# Reshaping a nanobody against a gammaproteobacterial toxin

The starting design is a 122-residue nanobody that sits against helices of a toxin from Gammaproteobacteria. Nothing here is measured: every structure and outcome is computed.

Target sequence: MASYKLSALAEEDLRHISARTIADWGMHQAEKYVVLLHEAMLRIAATPNMGKNRPELFKNAKSFPVQKHIVYYWPVDDGIEVARILHQRMDVDAVFE

Starting design: QVQLQESGGGSVQAGGSLTLSCAASGYTDSIARMGWFRQAPGKENEGVAAILLIGGIPTYADSVKGRFTISRDNAKDTVYLRMNSLKPEDTAIYYCASTPNPRAGLGNYDYWGQGTQVTVSS

The predicted pose of the binder on its target:
């Protein structure tokens, strides 16, 4: 079965998203949003080529938008590895060297 | 298969505190939620607290909000239930449970521990 694995930075991104959403909308809305991100990443893992190619960011990089965020990842055998989960308005050139 | 092992139960005076822990082992990559359920003598099993492992988002039963805190250890598949301001009504067998269903809330869970007794005396 296809799966996803979060990098340490992507785990941190998700904790920040959770904390911000709890603060702005409460625990119930944060739960709903994080589950949507989780389910989206499973869907991407099943079909890794659905994302936009982003070779300018890092080797084999792809991106896919989910709600207010963009999932940055690369394909691996049987799934994906998630590099970052960043707000759609963030300047990604500054994030990736 | 997921195996769950509770620890930290015991006896305490009303107003006291206890911390329960639950370590998961086996096929743990499939776990989406871990939580605590309790059964008092003569009562039905009830959900107490659960945590969505991705994101670390907790859910609490109304009866324990403000008194109990669920947390997880990111480096291990271990969750904790810190119980403060304990009341005799909190006396129960506490079960750790896990589920691959990220939408389970405090509902039905798939894997269960053996339980640990918490006794709160007045």
């Amino acid at each position: 079965m296809a799966s996803y694995k979060l990098s340490a930075l992507a785990e941190e991104d998700l904790r920040h998203i959770s904390a911000r959403t709890i603060a702005d909308w409460g625990m119930h809305q944060a739960e709903k949003y994080v589950v949507l991100l989780h389910e989206a990443m499973l869907r991407i893992a099943a079909t890794p080529n659905m994302g936009k190619n982003r070779p300018e960011l890092f080797k084999n990089a792809k991106s896919f938008p989910v709600q207010k965020h963009i999932v940055y990842y690369w394909p691996v055998d049987d799934g994906i590895e998630v590099a970052r989960i960043l707000h759609q308005r963030m300047d990604v050139d500054a994030v990736f060297e | 298969q997921v195996q769950l092992q509770e620890s930290g139960g015991g006896s305490v005076q009303a107003g006291g505190s206890l911390t329960l822990s639950c370590a998961a082992s086996g096929y743990t990559d499939s776990i989406a939620r871990m939580g605590w359920f309790r059964q008092a003598p003569g009562k039905e099993n009830e959900g107490v607290a659960a945590i969505l492992l991705i994101g670390g988002i907790p859910t609490y039963a109304d009866s324990v909000k403000g008194r109990f805190t669920i947390s997880r250890d990111n480096a291990k598949d271990t969750v904790y239930l810190r119980m403060n301001s304990l009341k005799p009504e909190d006396t129960a067998i506490y079960y750790c449970a896990s589920t691959p269903n990220p939408r389970a809330g405090l509902g039905n869970y798939d894997y269960w521990g053996q339980g640990t007794q918490v006794t709160v005396s007045s």

Numbering runs sequentially along each chain, not by an antibody scheme. In the binder's CDR2 loop, Leu52, Ile54 and Ile57 gather around the target's Val34, the Gly55 backbone hydrogen-bonds to the target's Ser18, and Pro58 rests on its Met27. From CDR3, Pro102 lies against the target's Val35 and His38. The binder's Arg33 (CDR1) and Arg103 (CDR3) form salt bridges with the target's Glu31 and Glu39, respectively.

Each trial makes replacements in the working design, the best binder predicted so far.

## Trial 1

Evaluate p.Gly55Thr + p.Pro58Phe: is the predicted binder better, worse or equivalent? Much worse. No reliable pose emerges to replace the one in which Gly55 bonds to the target's Ser18 and Pro58 touches its Met27. Glycine permits unusual backbone angles and proline restricts them, so either replacement could distort CDR2.

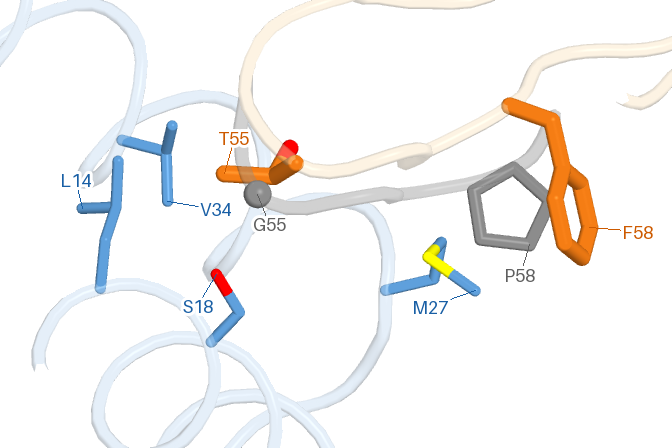
Close-up of p.Gly55Thr + p.Pro58Phe with target Leu14, Ser18, Met27 and Val34; old side chains are gray, new ones orange and target residues blue. Dashes in these pictures mark polar contacts in a single prediction; some don't hold up in repeat predictions, and the text doesn't count them.

## Trial 2

Is p.Ile57His expected to bind more strongly than the working design, or more weakly? Far more weakly. Ile57 nestles among the target's Ser18, Ala30, Glu31 and Val34, whereas the histidine variant cannot be placed with confidence. A flat, polar ring probably fits poorly where a branched hydrocarbon sits.

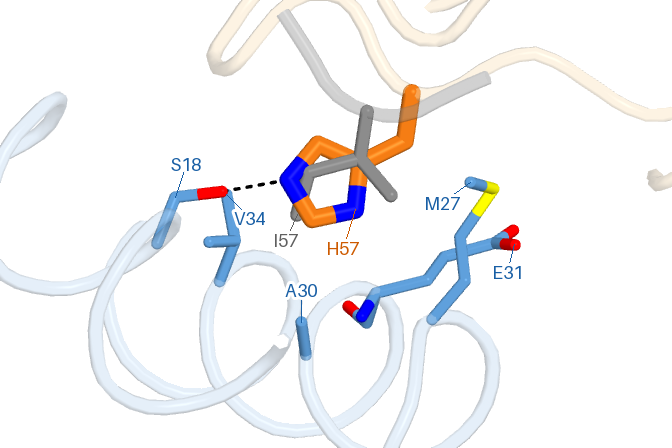
Position 57 in p.Ile57His, with target Ser18, Ala30, Glu31 and Val34.

## Trial 3

Is p.Gly55Arg neutral for predicted binding? No, it is strongly detrimental. The arrangement that bonds Gly55 to the target's Ser18 gives way to an uncertain pose. Arginine may be hard to accommodate beside the target's nonpolar Leu14 and Val34.

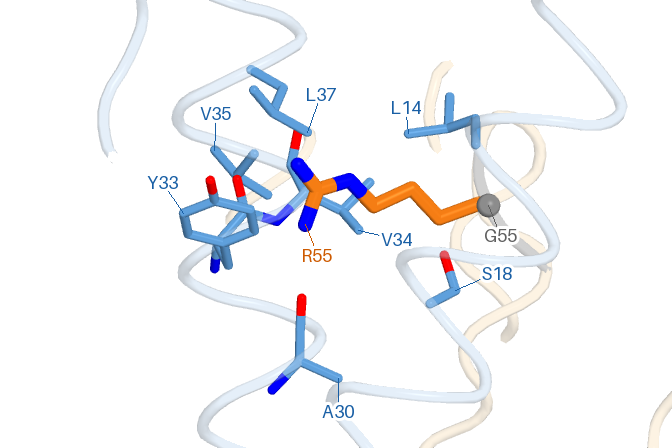
The p.Gly55Arg variant laid onto the earlier pose, with target Leu14, Ser18 and Val34.

## Trial 4

Does p.Leu52Gln + p.Pro58Met model as a better, worse or equivalent binder? A much worse one. Leu52 normally covers the target's Val34 and Val35, and Pro58 its Met27, but this variant has no dependable pose. A polar amide may suit the valines badly, or the loop may miss proline's stiffness.

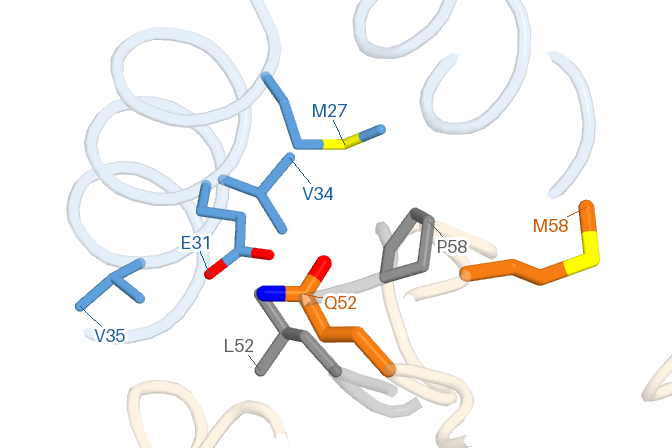
Close-up of p.Leu52Gln + p.Pro58Met, with target Met27, Val34 and Val35.

## Trial 5

Which better describes p.Leu52Thr + p.Gly55Glu: a stronger predicted binder or a weaker one? A far weaker one, with its placement unresolved. Threonine has less hydrocarbon than leucine to offer the target's Val34 and Val35, while glutamate adds bulk and charge beside its Ser18. Either could be responsible.

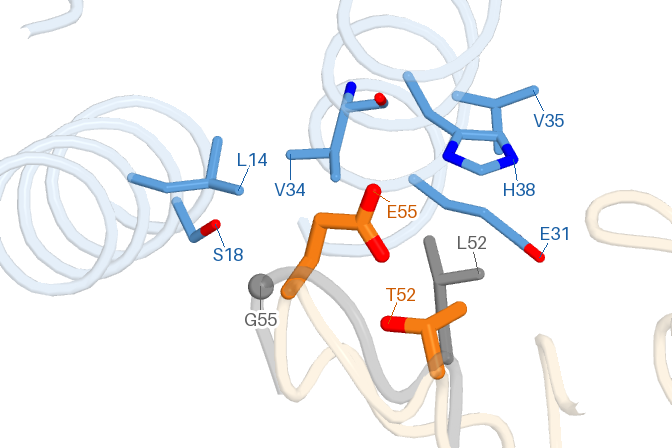
The p.Leu52Thr + p.Gly55Glu variant on the earlier pose, with target Ser18, Val34 and Val35.

## Trial 6

Does p.Leu52Tyr + p.Ile57Val leave predicted binding unchanged? No, it is very harmful, and no convincing complex forms. Both original side chains press on the target's Val34. Tyrosine may crowd that surface and valine may underfill it, but their effects cannot be separated.

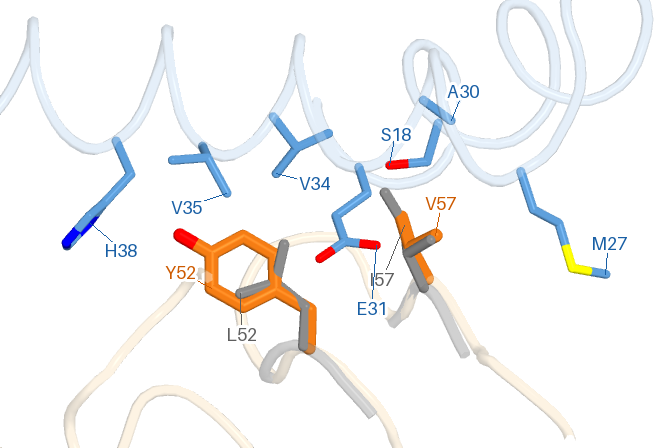
Close-up of p.Leu52Tyr + p.Ile57Val, with target Ala30, Glu31, Val34 and Val35.

## Trial 7

Evaluate p.Arg33His + p.Pro58Arg: better, worse or equivalent in predicted binding? Much worse, with no trustworthy pose. Histidine, shorter and mostly uncharged, is unlikely to sustain Arg33's salt bridge to the target's Glu31. The other replacement brings a charge where proline meets the target's Met27, so the cause remains open.

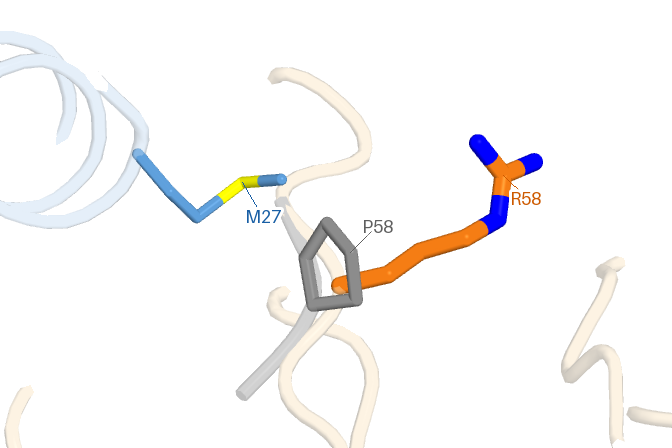
The p.Pro58Arg replacement, with target Met27.

## Trial 8

Should p.Ile54Tyr + p.Pro102Glu bind more strongly or more weakly? Far more weakly, by prediction. Ile54 touches the target's Leu14, Val34 and His38, and Pro102 its Val35 and His38; the variant's contacts are uncertain. Tyrosine could be too large, or glutamate could be repelled by the target's nearby Glu39.

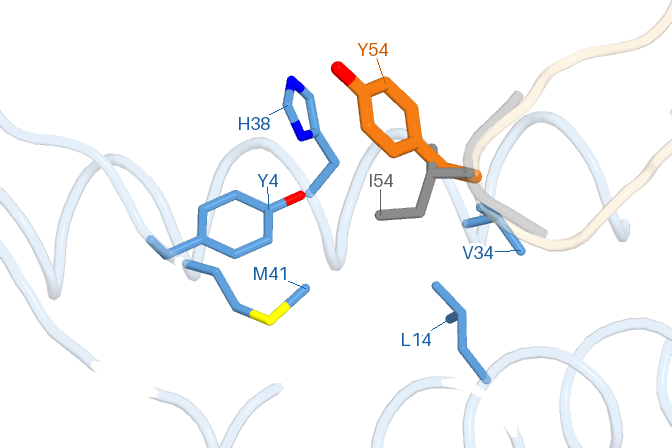
The p.Ile54Tyr replacement, with target Leu14, Val34 and His38.

## Trial 9

Is p.Ile54Pro a neutral change in modelled binding? No, it is highly beneficial. Proline keeps the contact with the target's His38 but gives up Leu14 and Val34. Elsewhere, the binder's Asp29 gains a salt bridge to the target's Lys5, and Ile57 reaches its Met27. A compact, rigid residue may let CDR2 settle more favorably. This variant becomes the working design.

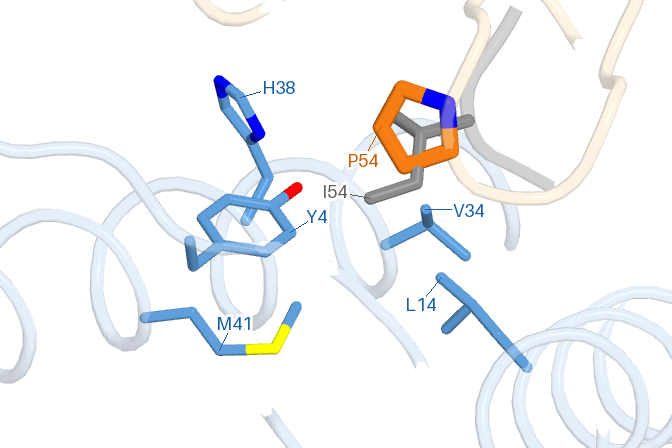
Position 54 in p.Ile54Pro, with target Leu14, Val34 and His38.

## Trial 10

Is p.Leu52Val + p.Ile57Arg predicted to be better, worse or equivalent? Much worse, and its pose is unsettled. Valine shortens the side chain covering the target's Val34 and Val35. Arginine puts a long, charged group into Ile57's largely nonpolar seat by the target's Met27, Ala30 and Val34. Either could spoil the fit.

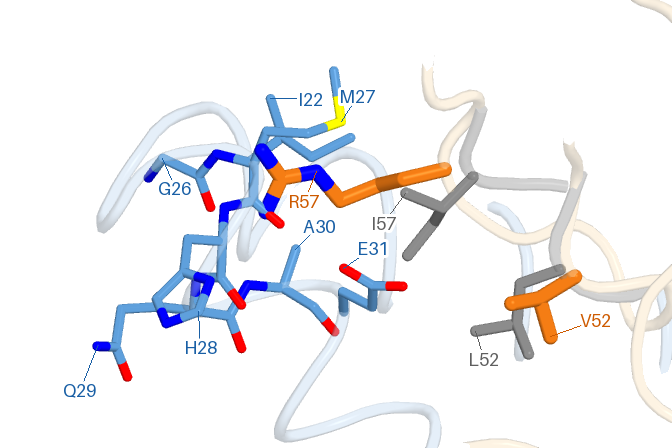
The p.Leu52Val + p.Ile57Arg variant on the earlier pose, with target Met27, Ala30 and Glu31.

## Trial 11

Which describes p.Leu52Phe: stronger or weaker predicted binding than the working design? Far weaker. Phenylalanine retains the target's Val34 and Val35 and adds His38. However, the binder loses its Asp29 bridge to Lys5 and its Ile57 contact with Met27, while its framework Arg72 approaches the target's like-charged Arg15. The ring seems to nudge the binder out of position. Together, the variants at 52 suggest that shape matters alongside hydrophobicity.

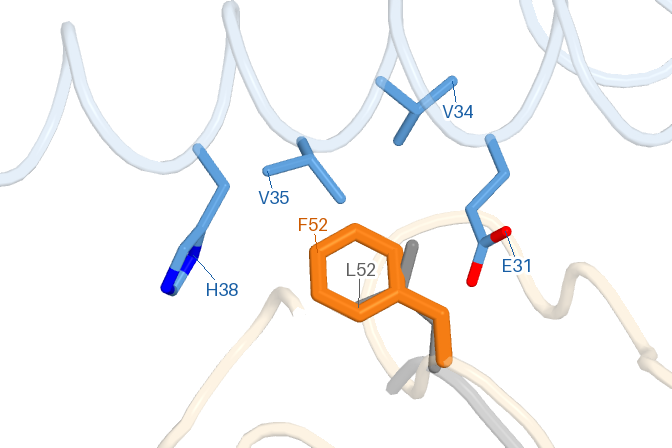
Position 52 in p.Leu52Phe, with target Val34, Val35 and His38.

## Trial 12

Is p.Gly55Met neutral as far as predicted binding goes? No, it is detrimental. Glycine only grazes the target here, whereas methionine packs against its Leu14, Val34, Leu37 and His38, and the pose shifts. The binder's Pro54 trades His38 for Tyr4, Ile57 trades Met27 for Leu14, Leu52 gains His38, and Asp29 loses Lys5. The new packing apparently fails to repay the displacement.

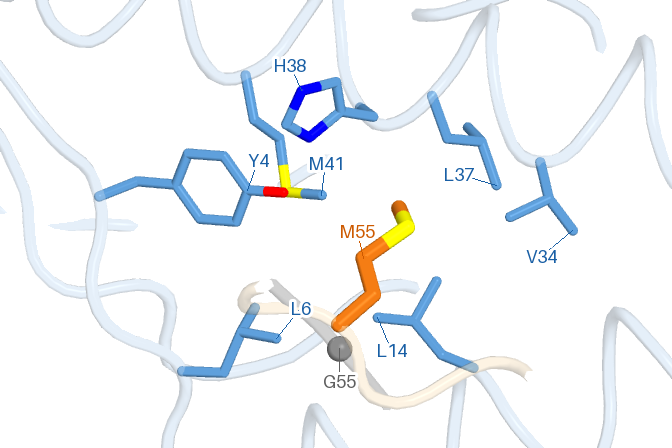
The p.Gly55Met variant with the old binder laid onto the new pose, showing target Leu14, Val34, Leu37 and His38.

## Trial 13

Evaluate p.Tyr27Gln + p.Asp29Leu: a better, worse or equivalent predicted binder? Better. In CDR1, position 27 makes no lasting target contact before or after. Leu29 exchanges aspartate's salt bridge for packing against Ser3 and Lys5 on a target strand. Lysine's hydrocarbon stem can suit leucine, although neither replacement can be credited alone. Both join Pro54 in the working design.

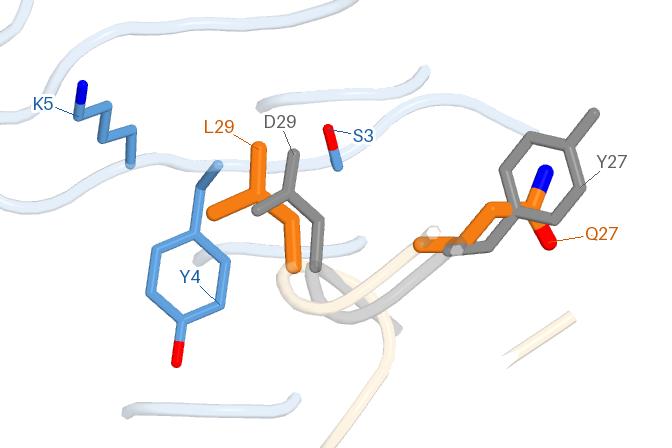
Close-up of p.Tyr27Gln + p.Asp29Leu, with target Ser3, Tyr4 and Lys5.

## Trial 14

Is p.Pro54Ile expected to give a stronger binder or a weaker one? A far weaker one. Restored isoleucine touches the target's Leu14 and Val34 as well as His38, but a salt bridge between the binder's Arg72 and the target's Glu11 disappears. As in trial 9, proline seems to position the wider interface better despite touching less itself.

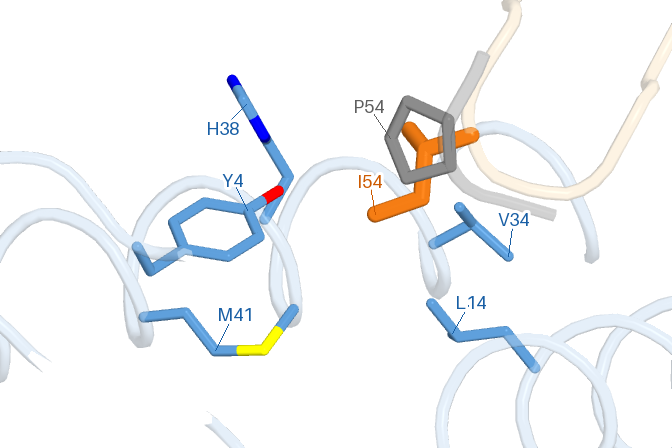
Position 54 in p.Pro54Ile, with target Leu14, Val34 and His38.

## Trial 15

Is p.Arg33Thr + p.Leu52Gln a neutral change for predicted binding? No, it is severely detrimental, leaving no credible pose. Threonine cannot reproduce Arg33's salt bridge to the target's Glu31, and glutamine makes the partner of its Val34 and Val35 polar. Either loss might suffice.

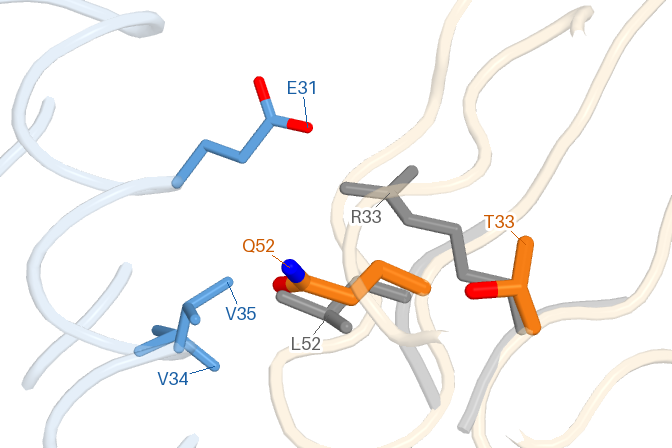
Close-up of p.Arg33Thr + p.Leu52Gln, with target Glu31, Val34 and Val35.

## Trial 16

Does p.Pro54Ile + p.Gly55Ala model as better, worse or equivalent? Worse. Ile54 again adds the target's Leu14 and Val34, and Ala55 touches Val34 in place of glycine's hydrogen bond to Ser18. The binder's Pro102 gains Glu39, but Ile57 loses Ser18 and Arg72 loses Glu11. The setback is milder than with p.Pro54Ile alone, so a small methyl group at 55 may partly compensate beside isoleucine.

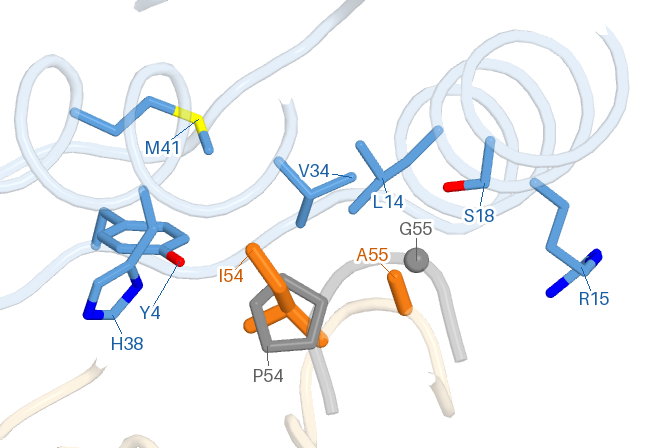
Close-up of p.Pro54Ile + p.Gly55Ala, with target Leu14, Ser18, Val34 and His38.

## Trial 17

Which better describes p.Gly55Pro: a stronger or a weaker predicted binder? A far weaker one. Proline packs against the target's Arg15, Ser18 and Val34, but the backbone hydrogen bond to Ser18 goes. The binder's Pro54 gains Leu6 and a backbone bond to His38, and Thr59 bonds to Glu31. Meanwhile Leu52 loses Val35, Ile57 loses Ser18 and Arg72 loses Glu11. Consecutive prolines probably force a less suitable loop shape.

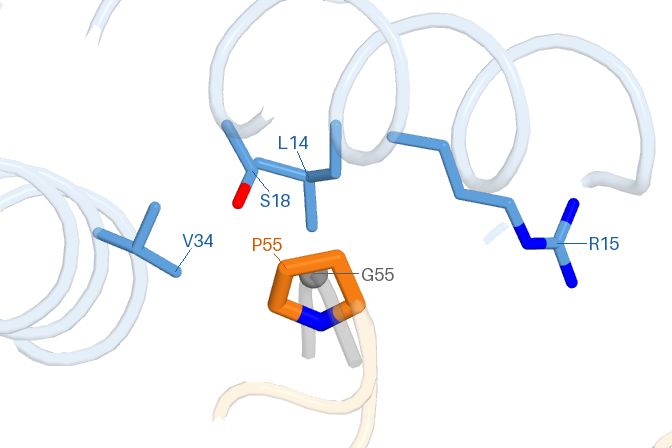
Position 55 in p.Gly55Pro, with target Arg15, Ser18 and Val34.

## The resulting design

The best design overall comes from trial 13 and carries p.Tyr27Gln + p.Asp29Leu + p.Ile54Pro. It is predicted to bind far better than the starting design, with a confidently modelled interface.

Final sequence: QVQLQESGGGSVQAGGSLTLSCAASGQTLSIARMGWFRQAPGKENEGVAAILLPGGIPTYADSVKGRFTISRDNAKDTVYLRMNSLKPEDTAIYYCASTPNPRAGLGNYDYWGQGTQVTVSS

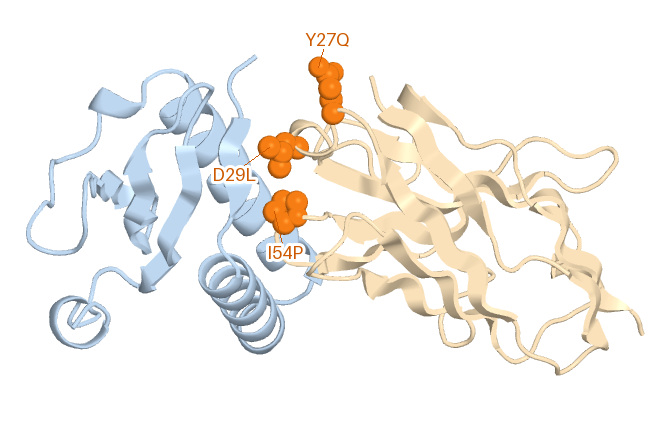
The whole final complex, with the target pale blue, the binder pale orange and side chains that differ from the start as orange spheres.

## What this target wants

The predictions favor a closely fitted CDR2 with modest nonpolar side chains: Leu52 over the target's Val34 and Val35, Ile57 among its Ser18, Met27, Ala30, Glu31 and Val34, and a compact Pro54 against its His38. Position 55 fares best as glycine, bonding to Ser18 through its backbone, although alanine remains untested beside Pro54. Pro58 is retained, but is only ever replaced in combination.

Around this center, the favored design matches the target's Glu31, Glu39 and Glu11 with the binder's Arg33, Arg103 and Arg72, respectively. The binder's Asn74 hydrogen-bonds to the target's Arg15, Pro102 covers its Val35 and His38, and Leu29, introduced together with Gln27, rests on its Ser3 and Lys5. None of these outer positions is tested alone.

The predictions argue against aromatic or polar residues at 52 and 57, isoleucine at 54, and bulk, charge or proline at 55. Above all, they disfavor extra local packing that comes at the cost of contacts elsewhere in the interface.